# Designing a nanobody against YciK

The target is YciK, a putative bacterial oxidoreductase, possibly represented here by a single domain.

Target sequence: MVQIPETFSPSQGLLDDKIILVTGATGGFGKAISLACAGHGASVILLARNLRLTEALYDEIENAGYPKPAIYPMNLEGATEHDYQELAKNIDQEFGRLDGLIHCAAMLGTPTPFEHSDTETWYQVHQVNLHAAYLLTRSVISLLKQSKQASLVFITDDKKTAYWDAYTVSKQGVVAMAQLLAAEFEGSSLHVNWVNPGKTRTALQLSAFPAADNNLLPVPADHAKLFLYLMSDELEENGDSFTP

Its site spans two helical stretches (L51 to E62 and N90 to F95), strand residues including S43, I45 and A70 to P73, and loop residues K68 and G96.

The binder is a 125-residue nanobody with binding loops CDR1, CDR2 and CDR3. Numbering is sequential along each chain and follows no antibody scheme.

Starting binder: QVQLQESGGGLVQAGGSLRLSCAASGHTSSLFAYGWFRQAPGKEREFVGAIRWRNGRTSYADSVKDRFTISRDNAKNTVYLEMNNLKPEDTAVYYCAAAKYLSADLEDPEEYNYWGQGTQVTVSS

Here is the predicted structure of the unmutated complex.
């Protein structure tokens, strides 16, 4: 695991002119990362299912005087390969390239003993956490390759105690996919890395540990500097696991 | 929360020219693209053309390509439809529409979130 350089100090225009796609844009990490990237000059594509929350995030970015984002409504639970092909076409027509992709969408499912695992929930968790990340990345990989320097980032989690069911299995599958992509694109303009943020105050964390005192945990915004580095032209790493 | 108002319609002779305006007010900063549509009596509403606000790129229906031009004035939040070499078959009510989402198919009227009241264009022979 690696940390960002201690000398990294994000300038106001760090991400000027970058086009960055964020999935799960209305979730804890997605919202914080979108605000941070836009605040440093990026045009952010907000991919999320909840239209009201996405429009509220759009307004927050615009009212702050940041570059105008784009809204892409999409429900990853039911999305097909065709839907991802249309997404890629729409990004190409509007922007002509993609400089960053951050996979923030995640589904916890239901923590449970393995023998009581619900098959439908198992498939849904894999659909959101693993298959959507695969299909989306595959559909936009050519747009990422058109950038002078592109960054692909996955958010991982290594919950290894009992009962995490499809959540941990799907998140380990994401690590394997990221490692294969990093190896394939080694030496290219496309950098592939992943982040294990640790316990962070998110809706997912609250659902997983409702009795815990989550107020002691960092908020997603406390990790913004890490994602700014990962989206920046200062990024040198490929195939690394980053931690705050 | 967005209002669109068309103007500039009227009666014109075949072969003539006309310029329509669409003034947008309200929360216009949320708009991704504008479209022009038209509806002749007894016919369905048809796509005329569209403009993407961020990059100014335009697209047109085949029936009006090379005769119609869409442009914008960012300072006035106004979109224009310049119509040249008008034909009697261009007679219709012309509507301005606006879309909020990058996912929108700009030729599909059902994917537009806001609509103007329309302005009549009549081309006499």
């Amino acid at each position: 695991m690696v940390q960002i350089p201690e000398t990294f100090s994000p300038s106001q225009g760090l991400l000027d002119d970058k086009i960055i796609l964020v999935t799960g844009a209305t979730g804890g990490f997605g919202k914080a990362i979108s605000l941070a990237c836009a605040g440093h000059g990026a045009s952010v594509i907000l991919l999320a299912r909840n239209l009201r929350l996405t429009e509220a995030l759009y307004d927050e970015i615009e009212n702050a005087g940041y570059p105008k984002p784009a809204i892409y409504p999409m429900n990853l639970e039911g999305a097909t390969e065709h839907d991802y092909q249309e997404l890629a076409k729409n990004i190409d027509q509007e922007f002509g390239r993609l400089d960053g992709l951050i996979h923030c969408a995640a589904m916890l499912g239901t923590p449970t003993p393995f023998e009581h695992s619900d098959t439908e929930t198992w498939y849904q968790v894999h659909q959101v956490n693993l298959h959507a990340a695969y299909l989306l990345t595959r559909s936009v990989i050519s747009l990422l390759k058109q950038s002078k320097q592109a960054s692909l980032v996955f958010i991982t989690d290594d919950k290894k105690t009992a009962y995490w069911d499809a959540y941990t299995v799907s998140k380990q599958g994401v690590v394997a996919m990221a490692q294969l992509l990093a190896a394939e694109f080694e030496g290219s303009s496309l950098h592939v890395n992943w982040v294990n943020p640790g316990k962070t105050r998110t809706a997912l964390q609250l659902s997983a540990f409702p009795a815990a005192d989550n107020n002691l945990l960092p908020v997603p915004a406390d990790h913004a500097k890490l994602f700014l580095y990962l989206m920046s032209d200062e990024l040198e790493e490929n195939g690394d696991s980053f931690t705050p | 929360q967005v209002q669109l108002q068309e103007s500039g319609g009227g009666l014109v002779q075949a072969g003539g020219s006309l310029r329509l305006s669409c003034a947008a007010s309200g929360h216009t900063s949320s708009l991704f693209a504008y479209g022009w549509f038209r509806q002749a009596p007894g016919k369905e509403r048809e796509f005329v053309g569209a403009i993407r606000w961020r990059n100014g790129r335009t697209s047109y229906a085949d029936s009006v390509k090379d005769r119609f031009t869409i442009s914008r004035d960012n300072a006035k939040n106004t979109v224009y439809l310049e119509m040249n070499n008008l034909k009697p078959e261009d007679t219709a009510v012309y509507y301005c529409a606006a879309a909020k989402y990058l996912s929108a198919d700009l030729e599909d009227p059902e994917e537009y979130n806001y609509w103007g009241q329309g302005t009549q264009v009549t081309v006499s022979s």

Every structure and every effect on binding below is computed from a prediction of the interface, not measured. Each step mutates the running best, initially the starting binder, and is compared with it.

## Step 1

Problem: What do F32→I in CDR1 and R57→Y in CDR2 do together?

Solution: Predicted affinity rises sharply, and this becomes the running best. Binder I32 rests against target E94, as F32 did. Where R57 only grazed target Q93, Y57 lies against it and forms a hydrogen bond. Binder R52 and R54 also gain contacts, including hydrogen bonds to target N90 and the E94 backbone, respectively. The tyrosine may help settle CDR2, though neither mutation is tested alone.

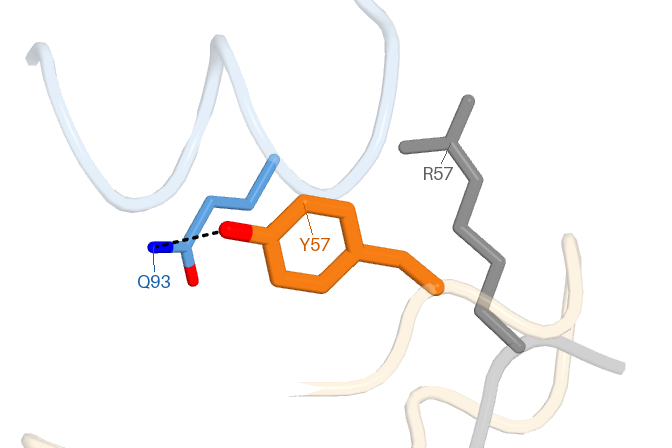
R57→Y beside target Q93, with the old side chain gray, the new one orange and target residues blue. In every panel, a dashed line is a polar contact in that particular model; a bond that most other predictions lack is treated as absent in the text.

## Step 2

Problem: How does the binder fare with I32→V in CDR1 and S103→A in CDR3?

Solution: The modelled interface deteriorates greatly, so the running best stands. The shorter valine hardly reaches target E94. Binder A103 still meets target Y72, but the backbone hydrogen bond to target N90 disappears. Either trimmed side chain could be responsible.

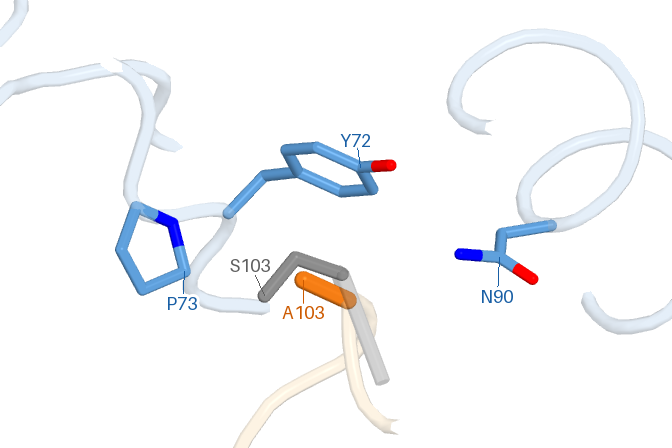
S103→A with target Y72, P73 and N90.

## Step 3

Problem: What follows from R52→A and R54→Y in CDR2?

Solution: A large predicted loss follows, and both are discarded. The arginines hydrogen-bonded along target N90, Q93 and E94, with binder R52 also making a salt bridge to E94. The variant cannot be placed reliably, perhaps because this acidic helix end favors long, positive hydrogen-bond donors.

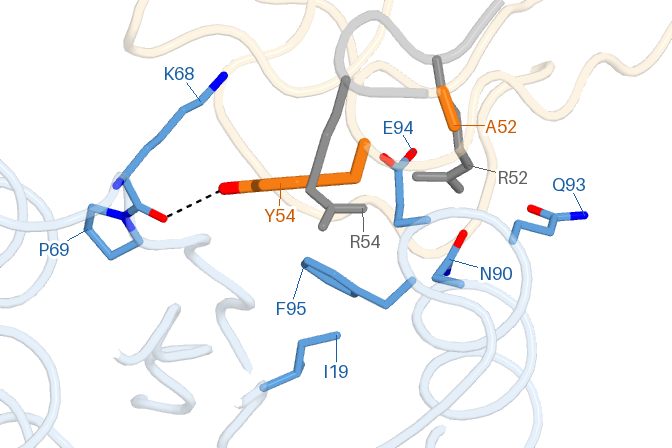
R52→A and R54→Y near target N90, Q93, E94 and F95.

## Step 4

Problem: What is the effect of L31→S in CDR1 with S103→T in CDR3?

Solution: Predicted affinity falls, and neither is kept. Binder S31 gains a backbone hydrogen bond to target K68, which L31 only brushed. T103 touches target Y72 and P73 but, like alanine earlier, lacks the backbone bond to N90. Serine may best suit the local loop shape.

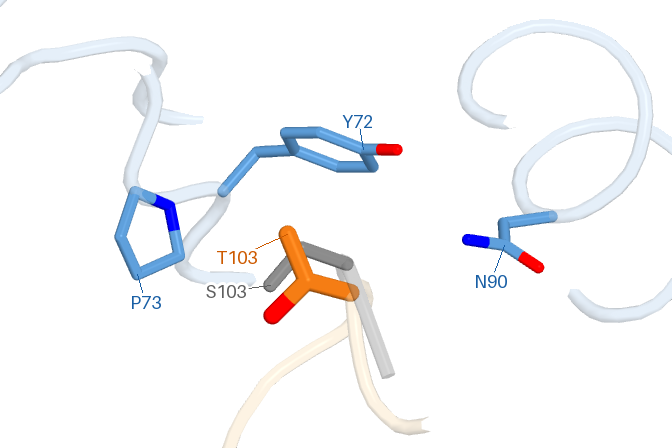
S103→T with target Y72, P73 and N90.

## Step 5

Problem: How do S30→G in CDR1 and Y57→F in CDR2 affect the design?

Solution: The pair is predicted to be deleterious and is dropped. Binder G30 gains a backbone hydrogen bond to target Y58, while S29 loses its bond to target K68. Lacking a hydroxyl, F57 cannot hydrogen-bond to target Q93 and scarcely contacts it. Binder R52 also loses its bond to target N90, suggesting that Y57 supports it.

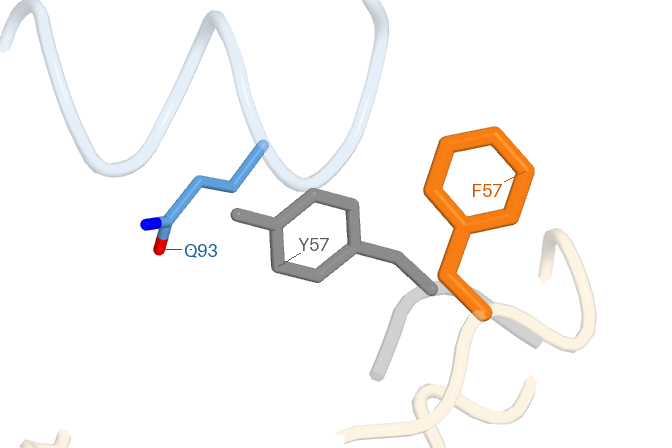
Y57→F beside target Q93.

## Step 6

Problem: What happens with I32→E in CDR1 and the reversion Y57→R in CDR2?

Solution: Predicted affinity is far lower, leaving the running best unchanged. Binder E32 puts a negative charge near target E94, where repulsion is likely. R57 touches target Q93 without hydrogen-bonding. The contacts that binder R52 and R54 gained in step 1 vanish, and R54 moves near the like-charged target K68.

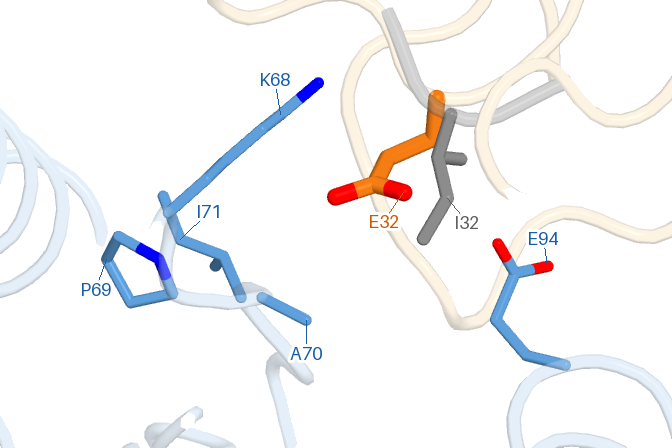
I32→E with target K68, A70, I71 and E94.

## Step 7

Problem: What comes of S30→D in CDR1 with R52→K in CDR2?

Solution: Predicted affinity drops steeply, and the variant is set aside. Binder D30 sits against target Y58. K52 keeps the salt bridge to target E94 but loses the hydrogen bonds to N90 and Q93, and binder Y57 loses its own to Q93. Positive charge alone seems insufficient, although the aspartate may share the blame.

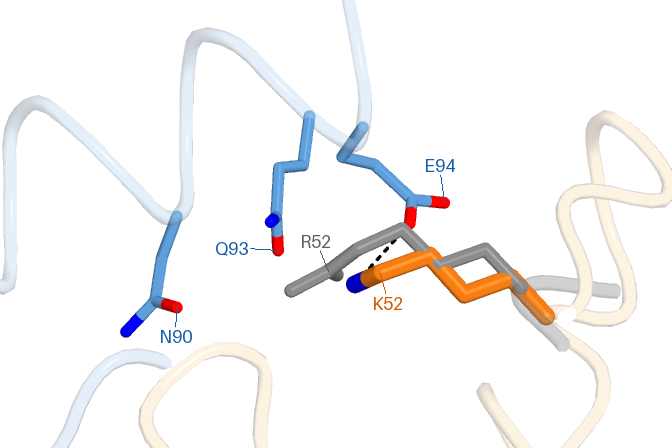
R52→K with target N90, Q93 and E94.

## Step 8

Problem: How does R52→N in CDR2 combine with S103→V in CDR3?

Solution: The result is a large predicted loss, and neither carries forward. Both original residues hydrogen-bonded to target N90, binder S103 through its backbone. Asparagine is probably too short to span N90, Q93 and E94 as arginine did, but the variant's position is too uncertain to confirm this.

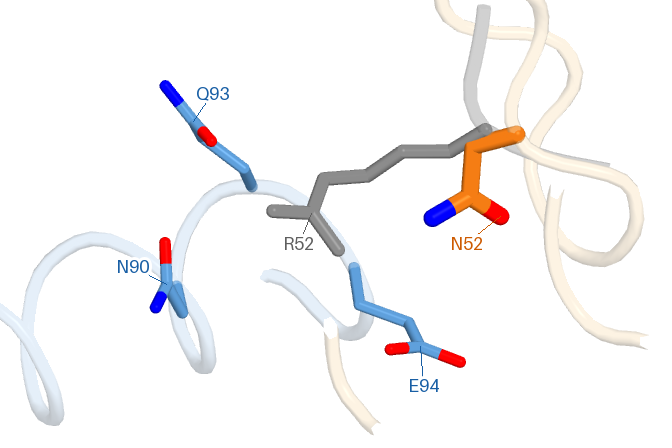
R52→N with target N90, Q93 and E94.

## Step 9

Problem: What do S30→I in CDR1 and N55→R in CDR2 bring?

Solution: The modelled interface improves, giving a new running best. Binder I30 rests against target Y58, which serine hardly reached. N55 bonded to the backbone of target Q93 and E94, whereas R55 reaches the D92 backbone and lies across E94, F95 and G96. Arginine plausibly suits the exposed carbonyls at this helix end. Binder R54 gains a hydrogen bond to target S43, while R52 loses its salt bridge to E94. The credit cannot be divided between the mutations.

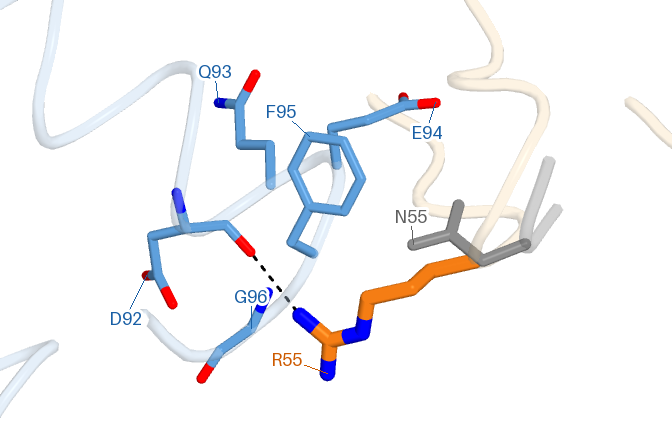
N55→R along target D92 to G96.

## Step 10

Problem: What is the effect of R52→K and R55→K in CDR2?

Solution: Predicted affinity is lower, so both arginines stay. This time binder K52 keeps hydrogen bonds to target N90 and Q93, but fits less closely against N90. K55 loses the bond to the target D92 backbone and the contact with G96. Since charge is preserved, arginine's broad, flat tip may be what matters.

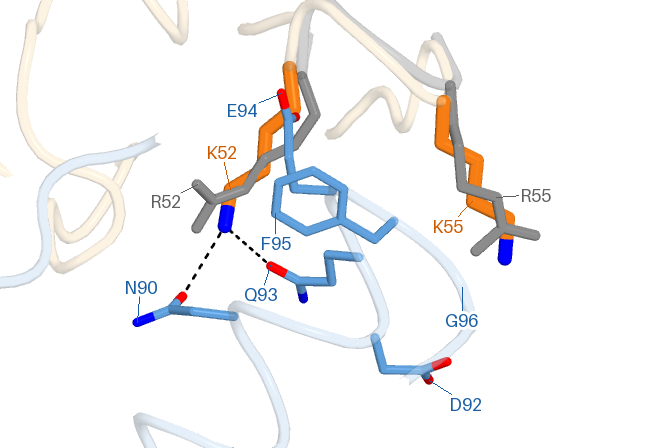
R52→K and R55→K with target N90 and D92 to G96.

## Step 11

Problem: What does E111→S in CDR3 do alone?

Solution: It brings a predicted gain and joins the running best. Neither residue touches the target consistently, so contacts do not explain the result. Removing a negative charge might help against an acidic site, but that is conjecture.

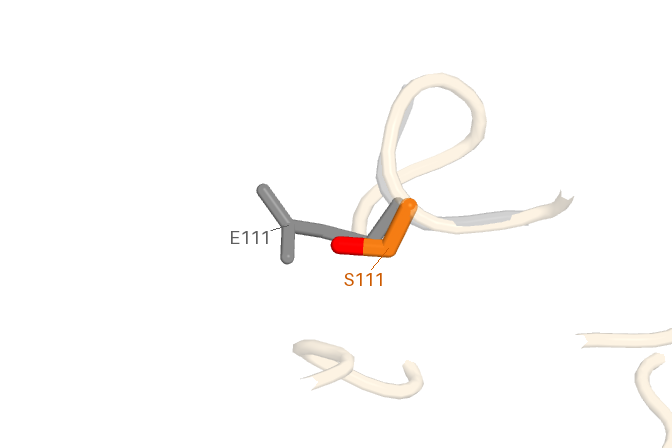
E111→S, with no target residue near enough to draw.

## Step 12

Problem: How does the binder respond to Y57→V in CDR2 and L102→R in CDR3?

Solution: The modelled interface deteriorates severely, and both are rejected. Binder L102 nestled among target I45, A70, Y72, N90 and E94, pairing backbones with I71. A long, charged arginine probably fits poorly in this partly hydrophobic space, and valine lacks Y57's hydroxyl for target Q93. No dependable binding position emerges.

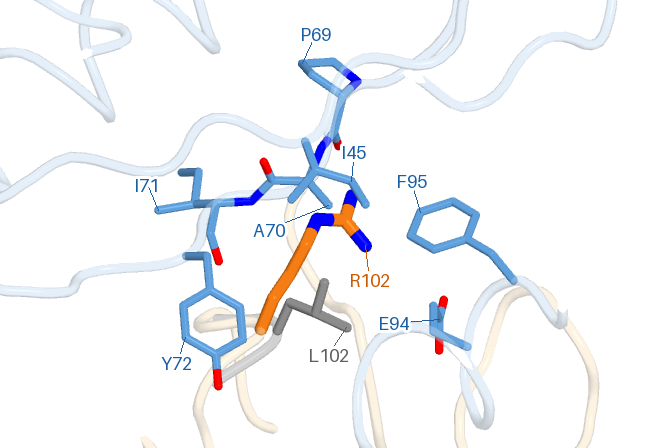
L102→R near target I45, A70, I71, Y72 and E94, with the variant overlaid on the earlier design's pose.

## Step 13

Problem: What results from R55→D in CDR2 and Y101→L in CDR3?

Solution: Predicted affinity falls sharply, and the running best holds. Binder Y101 lay against target L51, I71 and P73 and hydrogen-bonded to E55, a bond leucine cannot make. Aspartate would bring negative charge to the carbonyls that R55 engaged. These remain inferences, as the variant's placement is uncertain.

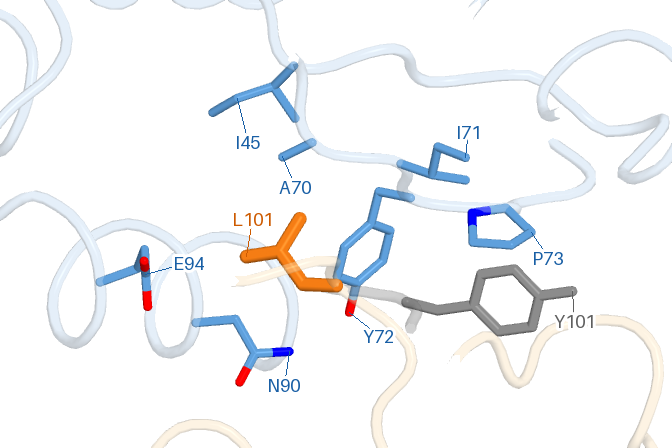
Y101→L near target I71, Y72 and P73.

## Step 14

Problem: What about R55→G in CDR2 with Y101→S in CDR3?

Solution: This pair is predicted to be strongly deleterious and is not retained. Binder G55 makes only a backbone-to-backbone hydrogen bond with target E94. S101 touches target P73 but no longer reaches L51, I71 or E55, so a hydroxyl without the ring seems inadequate. Binder S29 also loses its bond to target K68.

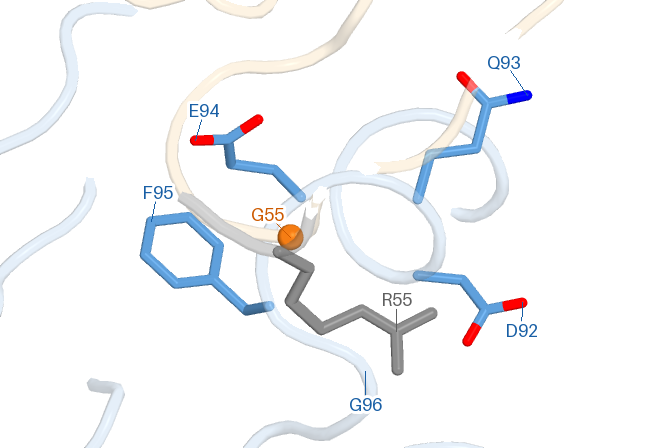
R55→G along target D92 to G96.

## Step 15

Problem: What do Y57→R in CDR2 and Y101→G in CDR3 do?

Solution: They cause a large predicted loss and are dropped. The variant has no trustworthy pose. Glycine leaves no side chain to cover target L51, I71 and P73, and arginine already lacked tyrosine's hydrogen bond to target Q93 in step 6. Both probably contribute.

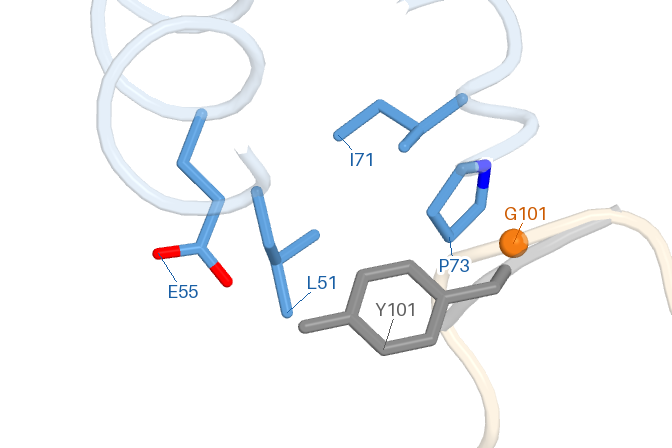
Y101→G with target L51, E55, I71 and P73.

## Step 16

Problem: What follows from Y57→K in CDR2 and L106→N in CDR3?

Solution: Predicted affinity is much lower, and neither is adopted. The binder takes a different pose, in which K57 has left target Q93 and only skims E62 and N63. Binder L106 grazed Q93, while N106 makes no lasting contact. Losing the tyrosine may unseat CDR2, though the leucine could also matter.

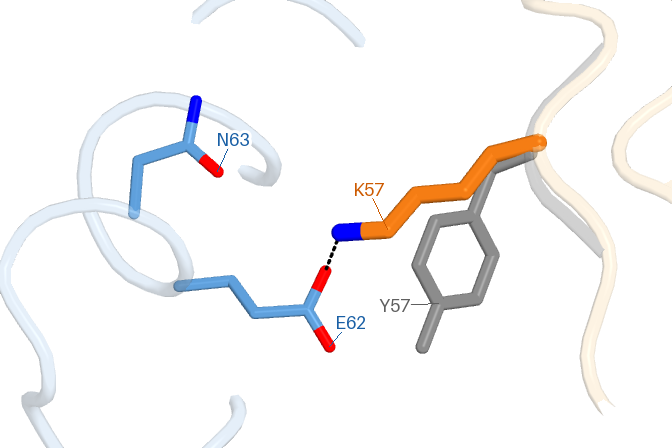
Y57→K near target E62 and N63, with the old binder overlaid on the new pose.

## What this target wants from a binder

The overall best comes from step 11 and carries S30→I, F32→I, N55→R, R57→Y and E111→S. Its interface is confidently modelled, and its predicted affinity is far higher than the starting binder's.

Final binder: QVQLQESGGGLVQAGGSLRLSCAASGHTSILIAYGWFRQAPGKEREFVGAIRWRRGYTSYADSVKDRFTISRDNAKNTVYLEMNNLKPEDTAVYYCAAAKYLSADLEDPESYNYWGQGTQVTVSS

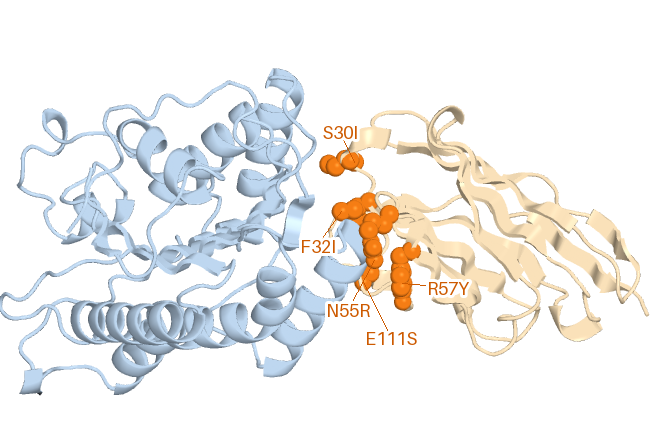
The final complex, with the target pale blue, the binder pale orange and side chains that differ from the start as orange spheres.

In CDR2, the predictions favor arginines at 52, 54 and 55 along the target's N90 to G96 stretch, with Y57 offering a ring and hydroxyl to target Q93. In CDR3, they favor Y101 covering target L51, I71 and P73 while bonding to E55, L102 against the strands, and a small serine at 103. In CDR1, they favor isoleucines at 30 and 32, against target Y58 and E94. Binder H27 and S29 bond to target E62 and K100 pairs with target E55, but these positions are untested.

The predictions disfavor acidic residues near target E94, lysine or shorter substitutes for the arginines, a charge at binder position 102, and loss of either interface tyrosine. Most of these lessons rest on paired mutations. Only the preference for serine over glutamate at binder position 111 is isolated.